# Designing a minibinder against ATP synthase subunit delta

A binding site that mixes nonpolar and polar groups poses a problem of solvation. Burying hydrocarbon releases water and is generally favorable, whereas burying a polar group is costly unless it finds a new partner. The site considered here, on ATP synthase subunit delta from Tissierellaceae, is such a mixture: a largely helical surface of aromatic and aliphatic side chains, interspersed with hydroxyls, amides and a lysine. The binder is a helical miniprotein of 76 residues.

Target sequence: MAKLNKKMNNAAANDFSLTDFWLDLYRIPDSQKQLDLVKKILNKETEFVDLIMNPDIKVNEKRNLINNTFKDNVSEPMLKLLKKIFLQHTDVQTVTAVTAIPMDIKAREKLNDTLCEKLNKEIILINEVDTSIIGGVLLKVGDKIVDATLRNELKSIGKTLKEVSI

Starting binder: SPSLSDLASPEEEEELERRLEELERAGFRPFLANPFIARAARFYLLGERRGPEALSPEERREYEGGRIIYRLFQGA

A model of the two together, with the target as the first chain:
């Protein structure tokens, strides 16, 4: 895993292969039924791809378009996979959130959405636990560290990241 | 990212370009602007031309992924 990840990091930031797609799909229950529904929806929503490919639309807006188009017909794992497919051309930023305890799903989603809005990039959020942290979140963005304590709202996190020129 | 031109002969590349142009005229064009979907279509078409049985195990997995993506967007 570590050696393979190093190889991929030396390639393109969005190096998501057809083999990776196939393996991810294989892990999704009822994936073929869901793909059949996706195809029906794509045939019905004829302007979808034009909107997704429009550079004037922010990454968060594109994520919301995908969610609104497919959420009622596919599982959450399938939604994540569709975002990988449709947002392949979008810059990706890995962010590590170091917390005293594991973040629950709602907290992860909220942080991801906030970071995506502030950075206008697709966010890969990794949660690391460090019990020595007292109150708050430490964000690692590339080589930069951002102190995002509870006293510093998520608005402050976005402001600091913009100043570092990510 | 890898390119099908690295895996395709000049004759195969010409045929792939012809086939992709046909797909664009048939309404597949907006999806081909997506690099992942374009790569999927090219891998599928290359695998179909060579015969899937002639592909290496690694090429076979890429062909299968490409086939699934291609069929998902075919006729969209």
């Amino acid at each position: 895993m570590a050696k393979l990840n190093k190889k991929m990091n030396n390639a393109a930031a969005n190096d998501f292969s057809l083999t990776d797609f196939w393996l991810d799909l294989y892990r999704i229950p009822d994936s073929q039924k869901q793909l059949d529904l996706v195809k029906k929806i794509l045939n019905k929503e004829t302007e979808f791809v034009d909107l997704i490919m429009n550079p004037d639309i922010k990454v968060n807006e594109k994520r919301n378009l995908i969610n609104n188009t497919f959420k009622d017909n596919v599982s959450e794992p399938m939604l994540k996979l569709l975002k990988k497919i449709f947002l392949q051309h979008t810059d990706v930023q890995t962010v590590t959130a170091v917390t005293a305890i594991p973040m629950d799903i709602k907290a992860r989603e909220k942080l991801n959405d906030t970071l995506c809005e502030k950075l206008n990039k697709e966010i890969i959020l990794i949660n690391e636990v460090d019990t020595s942290i007292i109150g708050g979140v430490l964000l690692k963005v590339g080589d930069k560290i951002v102190d995002a304590t509870l006293r510093n709202e998520l608005k402050s996190i976005g402001k600091t990241l913009k100043e570092v020129s990510i | 990212s890898p390119s099908l031109s690295d895996l395709a002969s000049p004759e195969e590349e010409e045929e792939l370009e012809r086939r992709l142009e046909e797909l664009e005229r048939a309404g597949f064009r907006p999806f081909l602007a997506n690099p992942f979907i374009a790569r999927a279509a090219r891998f599928y078409l290359l695998g179909e031309r060579r015969g899937p049985e002639a592909l290496s195990p690694e090429e076979r997995r890429e062909y299968e992924g490409g086939r699934i993506i291609y069929r998902l967007f075919q006729g969209a």

All structures and binding effects described here are predicted by computation rather than measured at the bench.

In the starting model, F31 on the binder's second helix rests against target V49, and N34 in the following loop hydrogen-bonds to the backbone of target I85. On the third helix, F36 sits among target F16, L18, F21, I85 and Q88, R39 hydrogen-bonds to the backbone of target F16, and F43 meets target L18. The fourth helix contributes R61, I68, I69, R71, L72 and F73. Each mutant is made from the running best, the best design up to that point, and is compared with it.

## Mutant 1: N34→I

With N34→I in place, predicted binding to the target is stronger than for the running best, here the starting design. This loop position gives up its hydrogen bond to the backbone of target I85, and the isoleucine instead nestles against target V49, M53 and F86. A branched hydrocarbon probably suits these nonpolar neighbors better than an amide does.

Elsewhere, binder F31, P35 and F36 gain contacts with target L42, M53 and S17, respectively, while the backbone hydrogen bond from binder R71 to target K39 is lost. The mutation is carried forward.

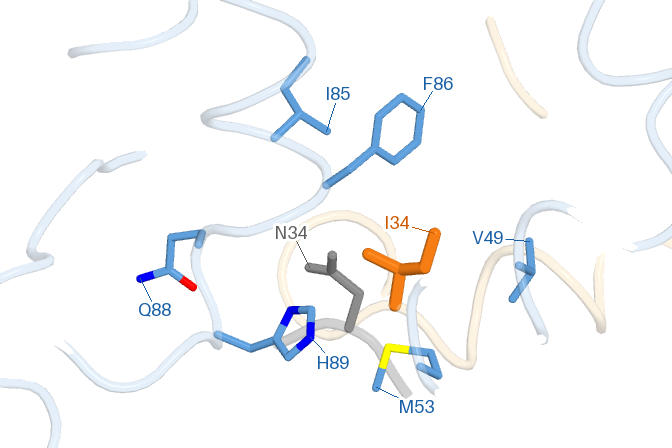
N34→I beside target V49, M53, I85, F86, Q88 and H89, with the old side chain in gray, the new one in orange and target residues in blue. Dashes in these pictures mark polar contacts in a single prediction; the text goes by what most predictions agree on, which may be fewer bonds.

## Mutant 2: F31→W + A40→S + I68→Y

F31→W + A40→S + I68→Y, applied to this binder, is predicted to yield a far looser binder. In the running best, F31 lies against target L42 and V49, A40 grazes target L18, and I68 contacts target F21 and L25. The mutant cannot be placed reliably on the target, so its contacts are unknown. Larger rings may crowd the interface, and new hydroxyls may be costly to bury, but the three effects cannot be separated. None of these mutations is kept.

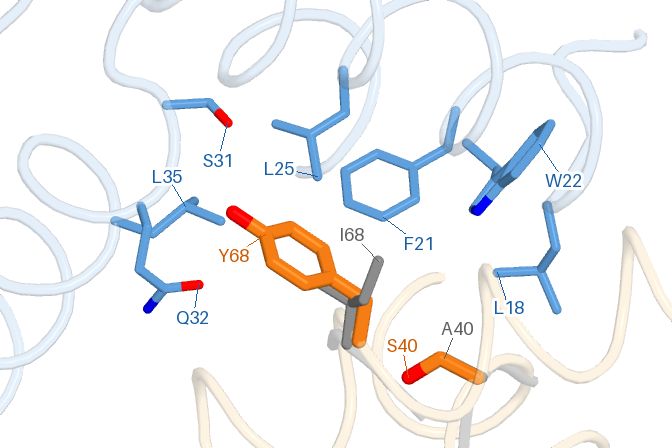
I68→Y and A40→S, with the mutant overlaid on the earlier design's pose, beside target L18, F21, W22, L25, S31, Q32 and L35.

## Mutant 3: P30→E + F31→L + A40→I

Should the binder carry P30→E + F31→L + A40→I, its affinity is expected to fall sharply. Beforehand, binder P30 and A40 make only glancing contact with target V49 and L18, respectively, while F31 covers target L42 and V49. Afterward, no dependable arrangement of the complex emerges. A charge near valine, the loss of an aromatic ring and extra bulk in place of alanine are all possible causes. Binder positions 31 and 40 have again changed together, so neither can be singled out. The running best stands.

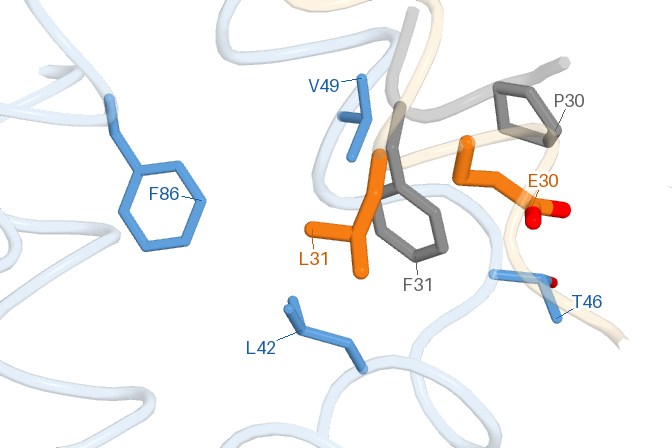
F31→L and P30→E with target L42, T46, V49 and F86.

## Mutant 4: F31→Y + A33→F + F36→L

After F31→Y + A33→F + F36→L, computed binding is much worse than that of the running best. Binder F31 normally meets target L42 and V49, A33 brushes target V49 and M53, and F36 is surrounded by target F16, S17, L18, F21, I85 and Q88. Leucine may fill that pocket less completely than a flat ring, although the enlarged side chains at 31 and 33 could also be responsible. The mutant's placement is too uncertain to decide, and it is set aside.

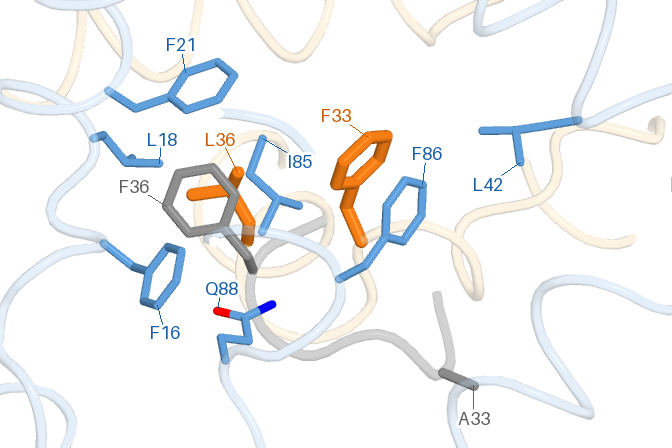
F36→L and A33→F with target F16, L18, F21, L42, I85, F86 and Q88.

## Mutant 5: D6→E

The predicted outcome of D6→E is a complex of essentially unchanged stability. D6, in a loop near the binder's amino terminus, has no consistent target contact. Glutamate keeps the charge and adds a methylene, just reaching target N5, while binder P30 settles closer against target V49. These contacts appear too marginal to matter, and D6 is retained.

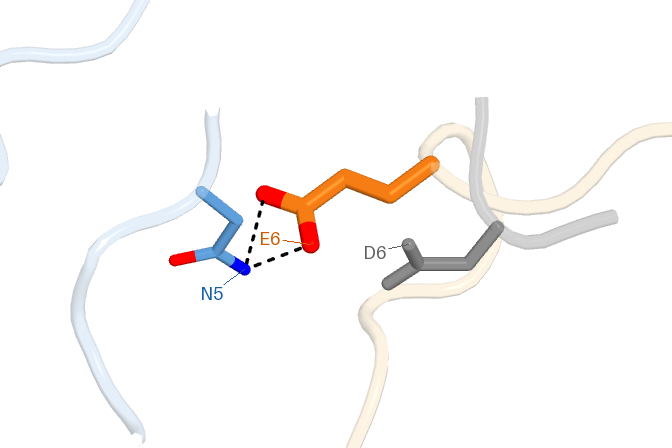
D6→E with target N5.

## Mutant 6: R71→L

R71→L, within the binder's fourth helix, has a neutral influence on modelled binding. Arginine and leucine both only skim target K39. Removing a positive charge near a lysine might seem helpful, but the side chains apparently interact too little for their chemistry to count. The running best still carries N34→I alone.

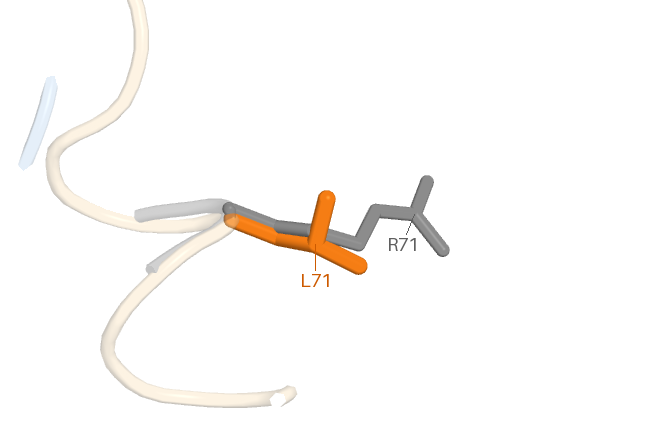
R71→L, with no target residue near enough to be drawn.

## Mutant 7: F43→W + I69→L + L72→V

With F43→W + I69→L + L72→V in place, binding is predicted to be stronger than for the running best. Binder W43 keeps the contact with target L18 and offers a broader ring. I69 in the running best contacts target F21, whereas L69 reaches both F21 and I85. The shorter V72 remains against target L35 but gives up the packing that L72 makes with target K39.

Binder E62, though not mutated, now lies against target L18 and hydrogen-bonds to both the backbone and side chain of target T19. Binder I68 loses its contact with target L25. The three nonpolar replacements may let the helices settle so that E62 finds its partners, but no single mutation can be credited. All three are carried forward.

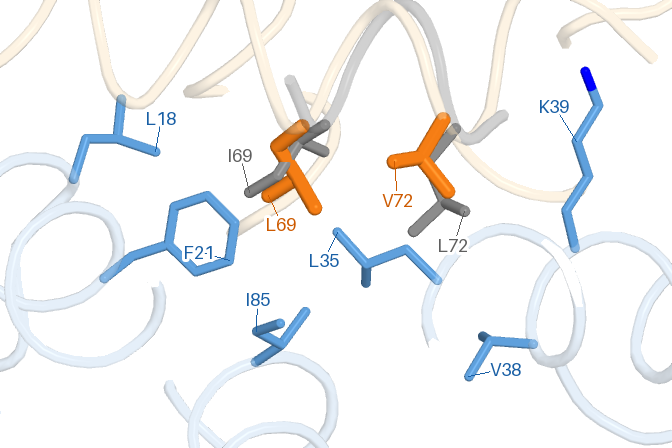
I69→L and L72→V with target L18, F21, L35, V38, K39 and I85.

## Mutant 8: P35→V + F36→I + R61→Y

Applied to the new running best, P35→V + F36→I + R61→Y yields a much looser binder in the prediction. The original P35 contacts target M53 and H89, F36 occupies the pocket around target F21 and I85, and R61 leans on target T19. The mutant has no trustworthy bound model. Two adjacent β-branched residues may distort the start of the third helix, and isoleucine cannot reproduce the shape of a phenyl ring, though tyrosine's part is also unknown. The mutations are discarded.

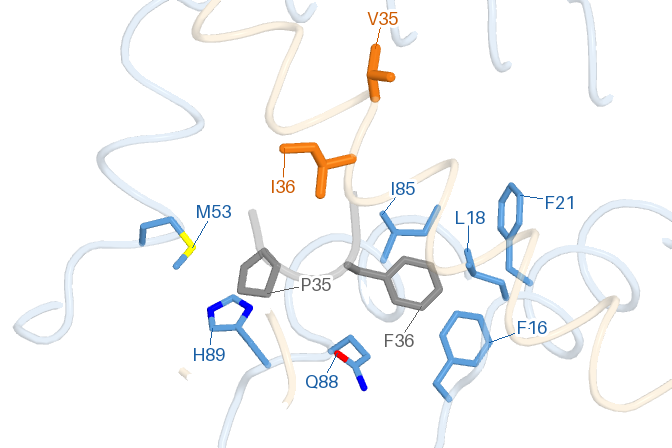
F36→I and P35→V, with the mutant overlaid on the earlier design's pose, beside target F16, L18, F21, M53, I85, Q88 and H89.

## Mutant 9: A33→Y

Should the binder carry A33→Y, its computed affinity falls steeply. Alanine at the end of the second helix lightly touches target V49 and M53. Tyrosine instead contacts target L4, and the binder shifts on the target. The likely explanation is that a large, rigid ring cannot be accommodated here in the original orientation, so a new contact comes at the expense of the overall fit. A33 stays.

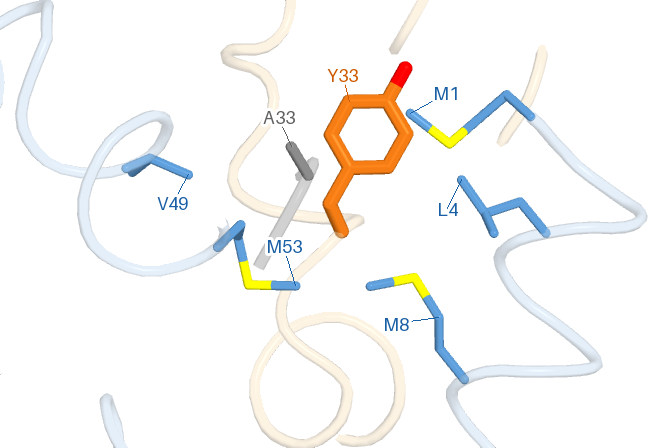
A33→Y with target M1, L4, M8, V49 and M53.

## Mutant 10: F36→E

Predicted binding after F36→E is far worse than that of the running best. The phenyl ring contacts target F16, S17, L18, F21, I85 and Q88, and with glutamate in its place the binder has no well-defined position. The mutation presumably both removes packing surface and asks a carboxylate to shed water in a largely nonpolar pocket. This single change isolates the importance of binder position 36, and is consistent with the losses in mutants 4 and 8. F36 is retained.

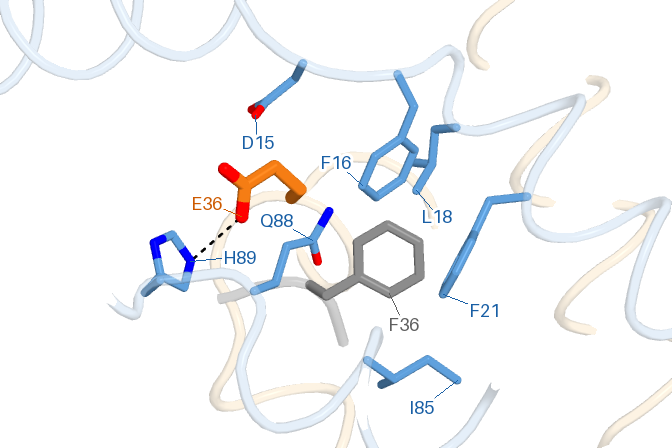
F36→E with target D15, F16, L18, F21, I85, Q88 and H89.

## Mutant 11: G66→A

G66→A leaves the modelled complex about as stable as before. Both residues make only slight contact with target L18 from the fourth helix. Elsewhere, binder E62 adds a backbone hydrogen bond to target T19, E64 meets target W22, and I68 regains target L25. These additions would suggest an improvement, so the contacts do not explain the result. The mutation is not kept.

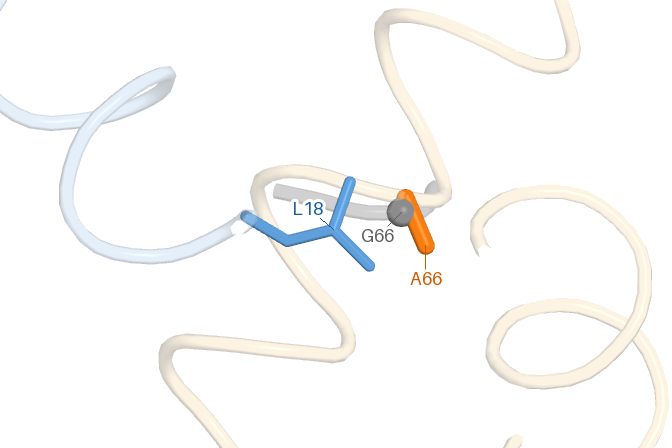
G66→A with target L18.

## Mutant 12: A33→E

A33→E, at the edge of the binding region, has a neutral influence on predicted binding. In place of alanine's light contact with target V49 and M53, glutamate brings a negative charge near target D50. Its flexibility and screening by water may soften the repulsion. Together with mutant 9, this suggests that binder position 33 accepts a flexible side chain more readily than an aromatic ring. Alanine remains.

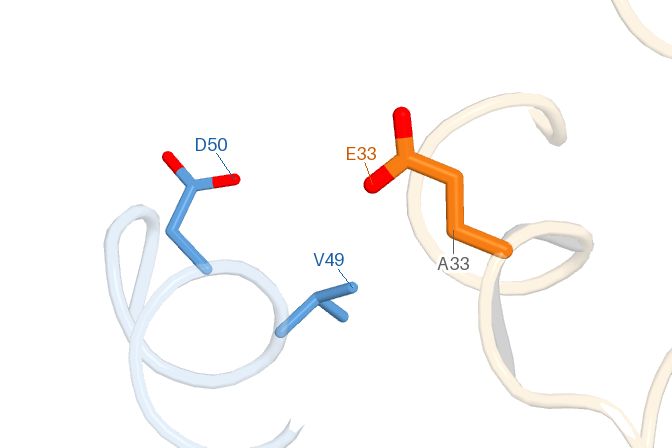
A33→E with target V49 and D50.

## Mutant 13: R61→Q

With R61→Q in place, computed binding is about the same as for the running best. Glutamine on the fourth helix rests against target T19 just as arginine does, which suggests that the contact does not depend on a positive charge. R61 is kept.

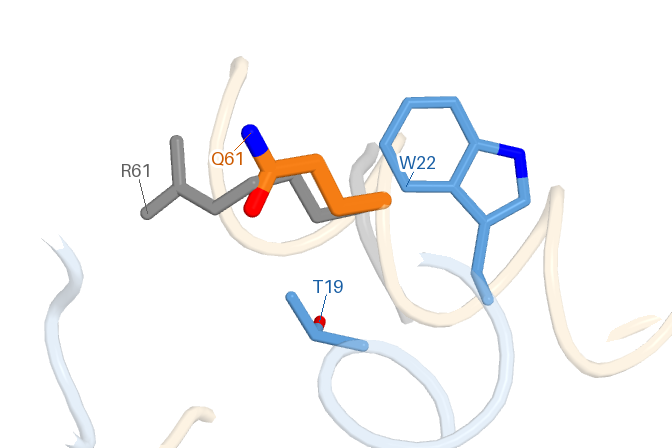
R61→Q with target T19 and W22.

## Mutant 14: P30→K

P30→K, applied to the second helix, yields a binder predicted to be equivalent to the running best. Proline grazes target V49, and lysine grazes target T46 as well. The charged tip can probably stay in water at this peripheral position, costing and gaining little. The mutation is not adopted.

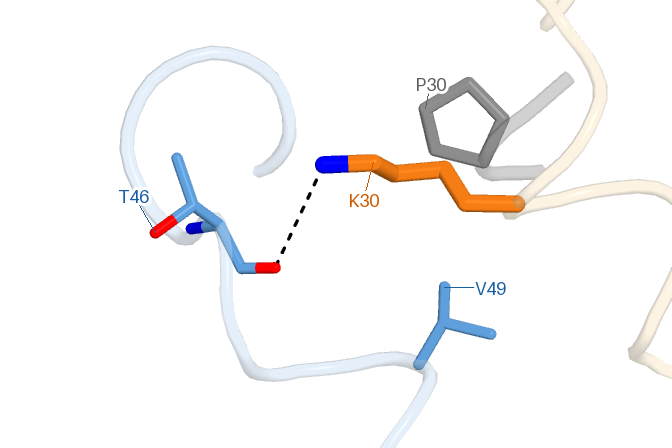
P30→K with target T46 and V49.

## Mutant 15: A76→Q

Should the binder carry A76→Q, its affinity is expected to hold steady. The binder's last residue makes only marginal contact with target K39 in either form. Chain ends are often mobile, which may explain why the added amide finds no firm partner. The running best is unchanged.

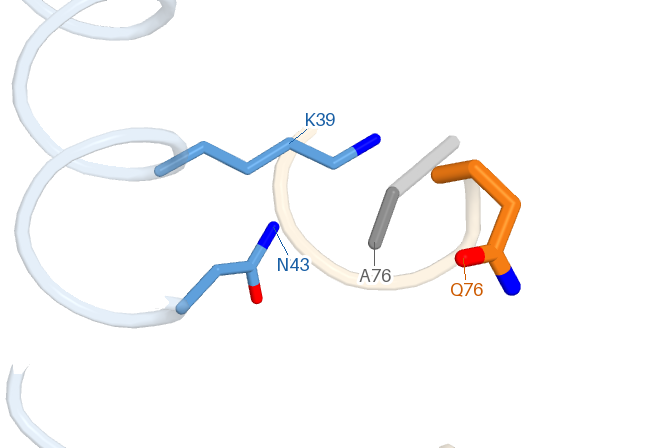
A76→Q with target K39 and N43.

## Mutant 16: Q74→F

Modelled binding after Q74→F is better than that of the running best. Glutamine near the end of the fourth helix has no persistent target contact, and phenylalanine only brushes target K39. Binder I68 also recovers its contact with target L25. The ring may act indirectly by adjusting how the helix sits, but the same I68 contact returns in mutant 11 without benefit, so the contacts do not fully explain the gain. Q74→F is carried forward.

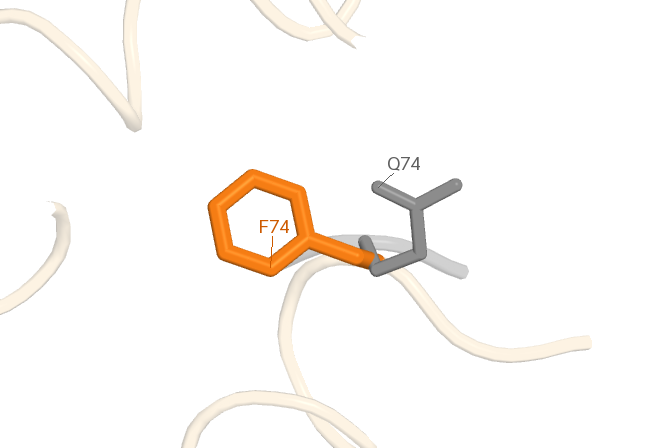
Q74→F, with no target residue close enough to appear.

## Mutant 17: R61→Q

The predicted outcome of R61→Q, now in the presence of F74, is no appreciable change in the stability of the complex. Binder Q61 preserves the contact with target T19 and adds a backbone hydrogen bond to target W22. Such a bond may simply replace one made with water, giving little net return. R61 stays.

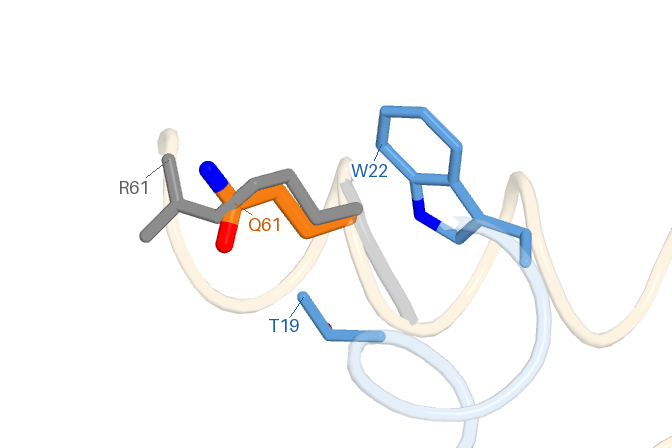
R61→Q beside target T19 and W22.

## What the target asks of a binder

The best design overall is mutant 16, which carries N34→I + F43→W + I69→L + L72→V + Q74→F. Its predicted binding is far better than that of the starting design, and its interface is modelled with confidence.

Final binder: SPSLSDLASPEEEEELERRLEELERAGFRPFLAIPFIARAARWYLLGERRGPEALSPEERREYEGGRILYRVFFGA

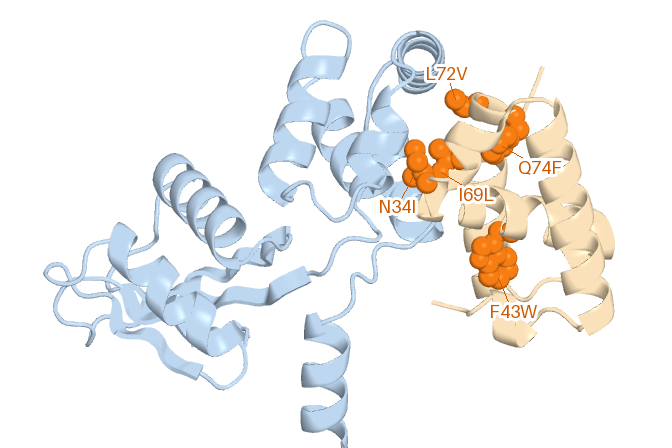
The whole final complex, with the target in pale blue, the binder in pale orange and side chains that differ from the start as orange spheres.

The predictions favor a nonpolar core built around two binder positions. Phenylalanine at 36 fills the pocket formed by target F16, S17, L18, F21, I85 and Q88, and isoleucine at 34 lies against target V49 and F86. Beside them, binder F31 meets target K39 and L42, and P35 meets target M53 and H89.

Hydrophobic side chains extend this core along the helices: binder W43 on target L18, I68 on target F21, W22 and L25, L69 on target F21, V72 on target L35, and F73 on target L42. W43, L69 and V72 are favored as a set, and phenylalanine at 74 is favored for less clear reasons. Hydrogen bonds come from binder E62, which engages target L18 and T19, and from the backbone of V72, which engages target K39.

The predictions argue against a negative charge at binder position 36 and a bulky aromatic ring at 33. Every combination that replaces F31, F36 or A40 also fares badly, though the individual contributions are unresolved. The single substitutions tried at 6, 30, 61, 66, 71 and 76 make little difference. Overall, the models favor closely fitted nonpolar side chains at the center of this site, with charged groups placed where they have a hydrogen-bonding partner or can remain in water.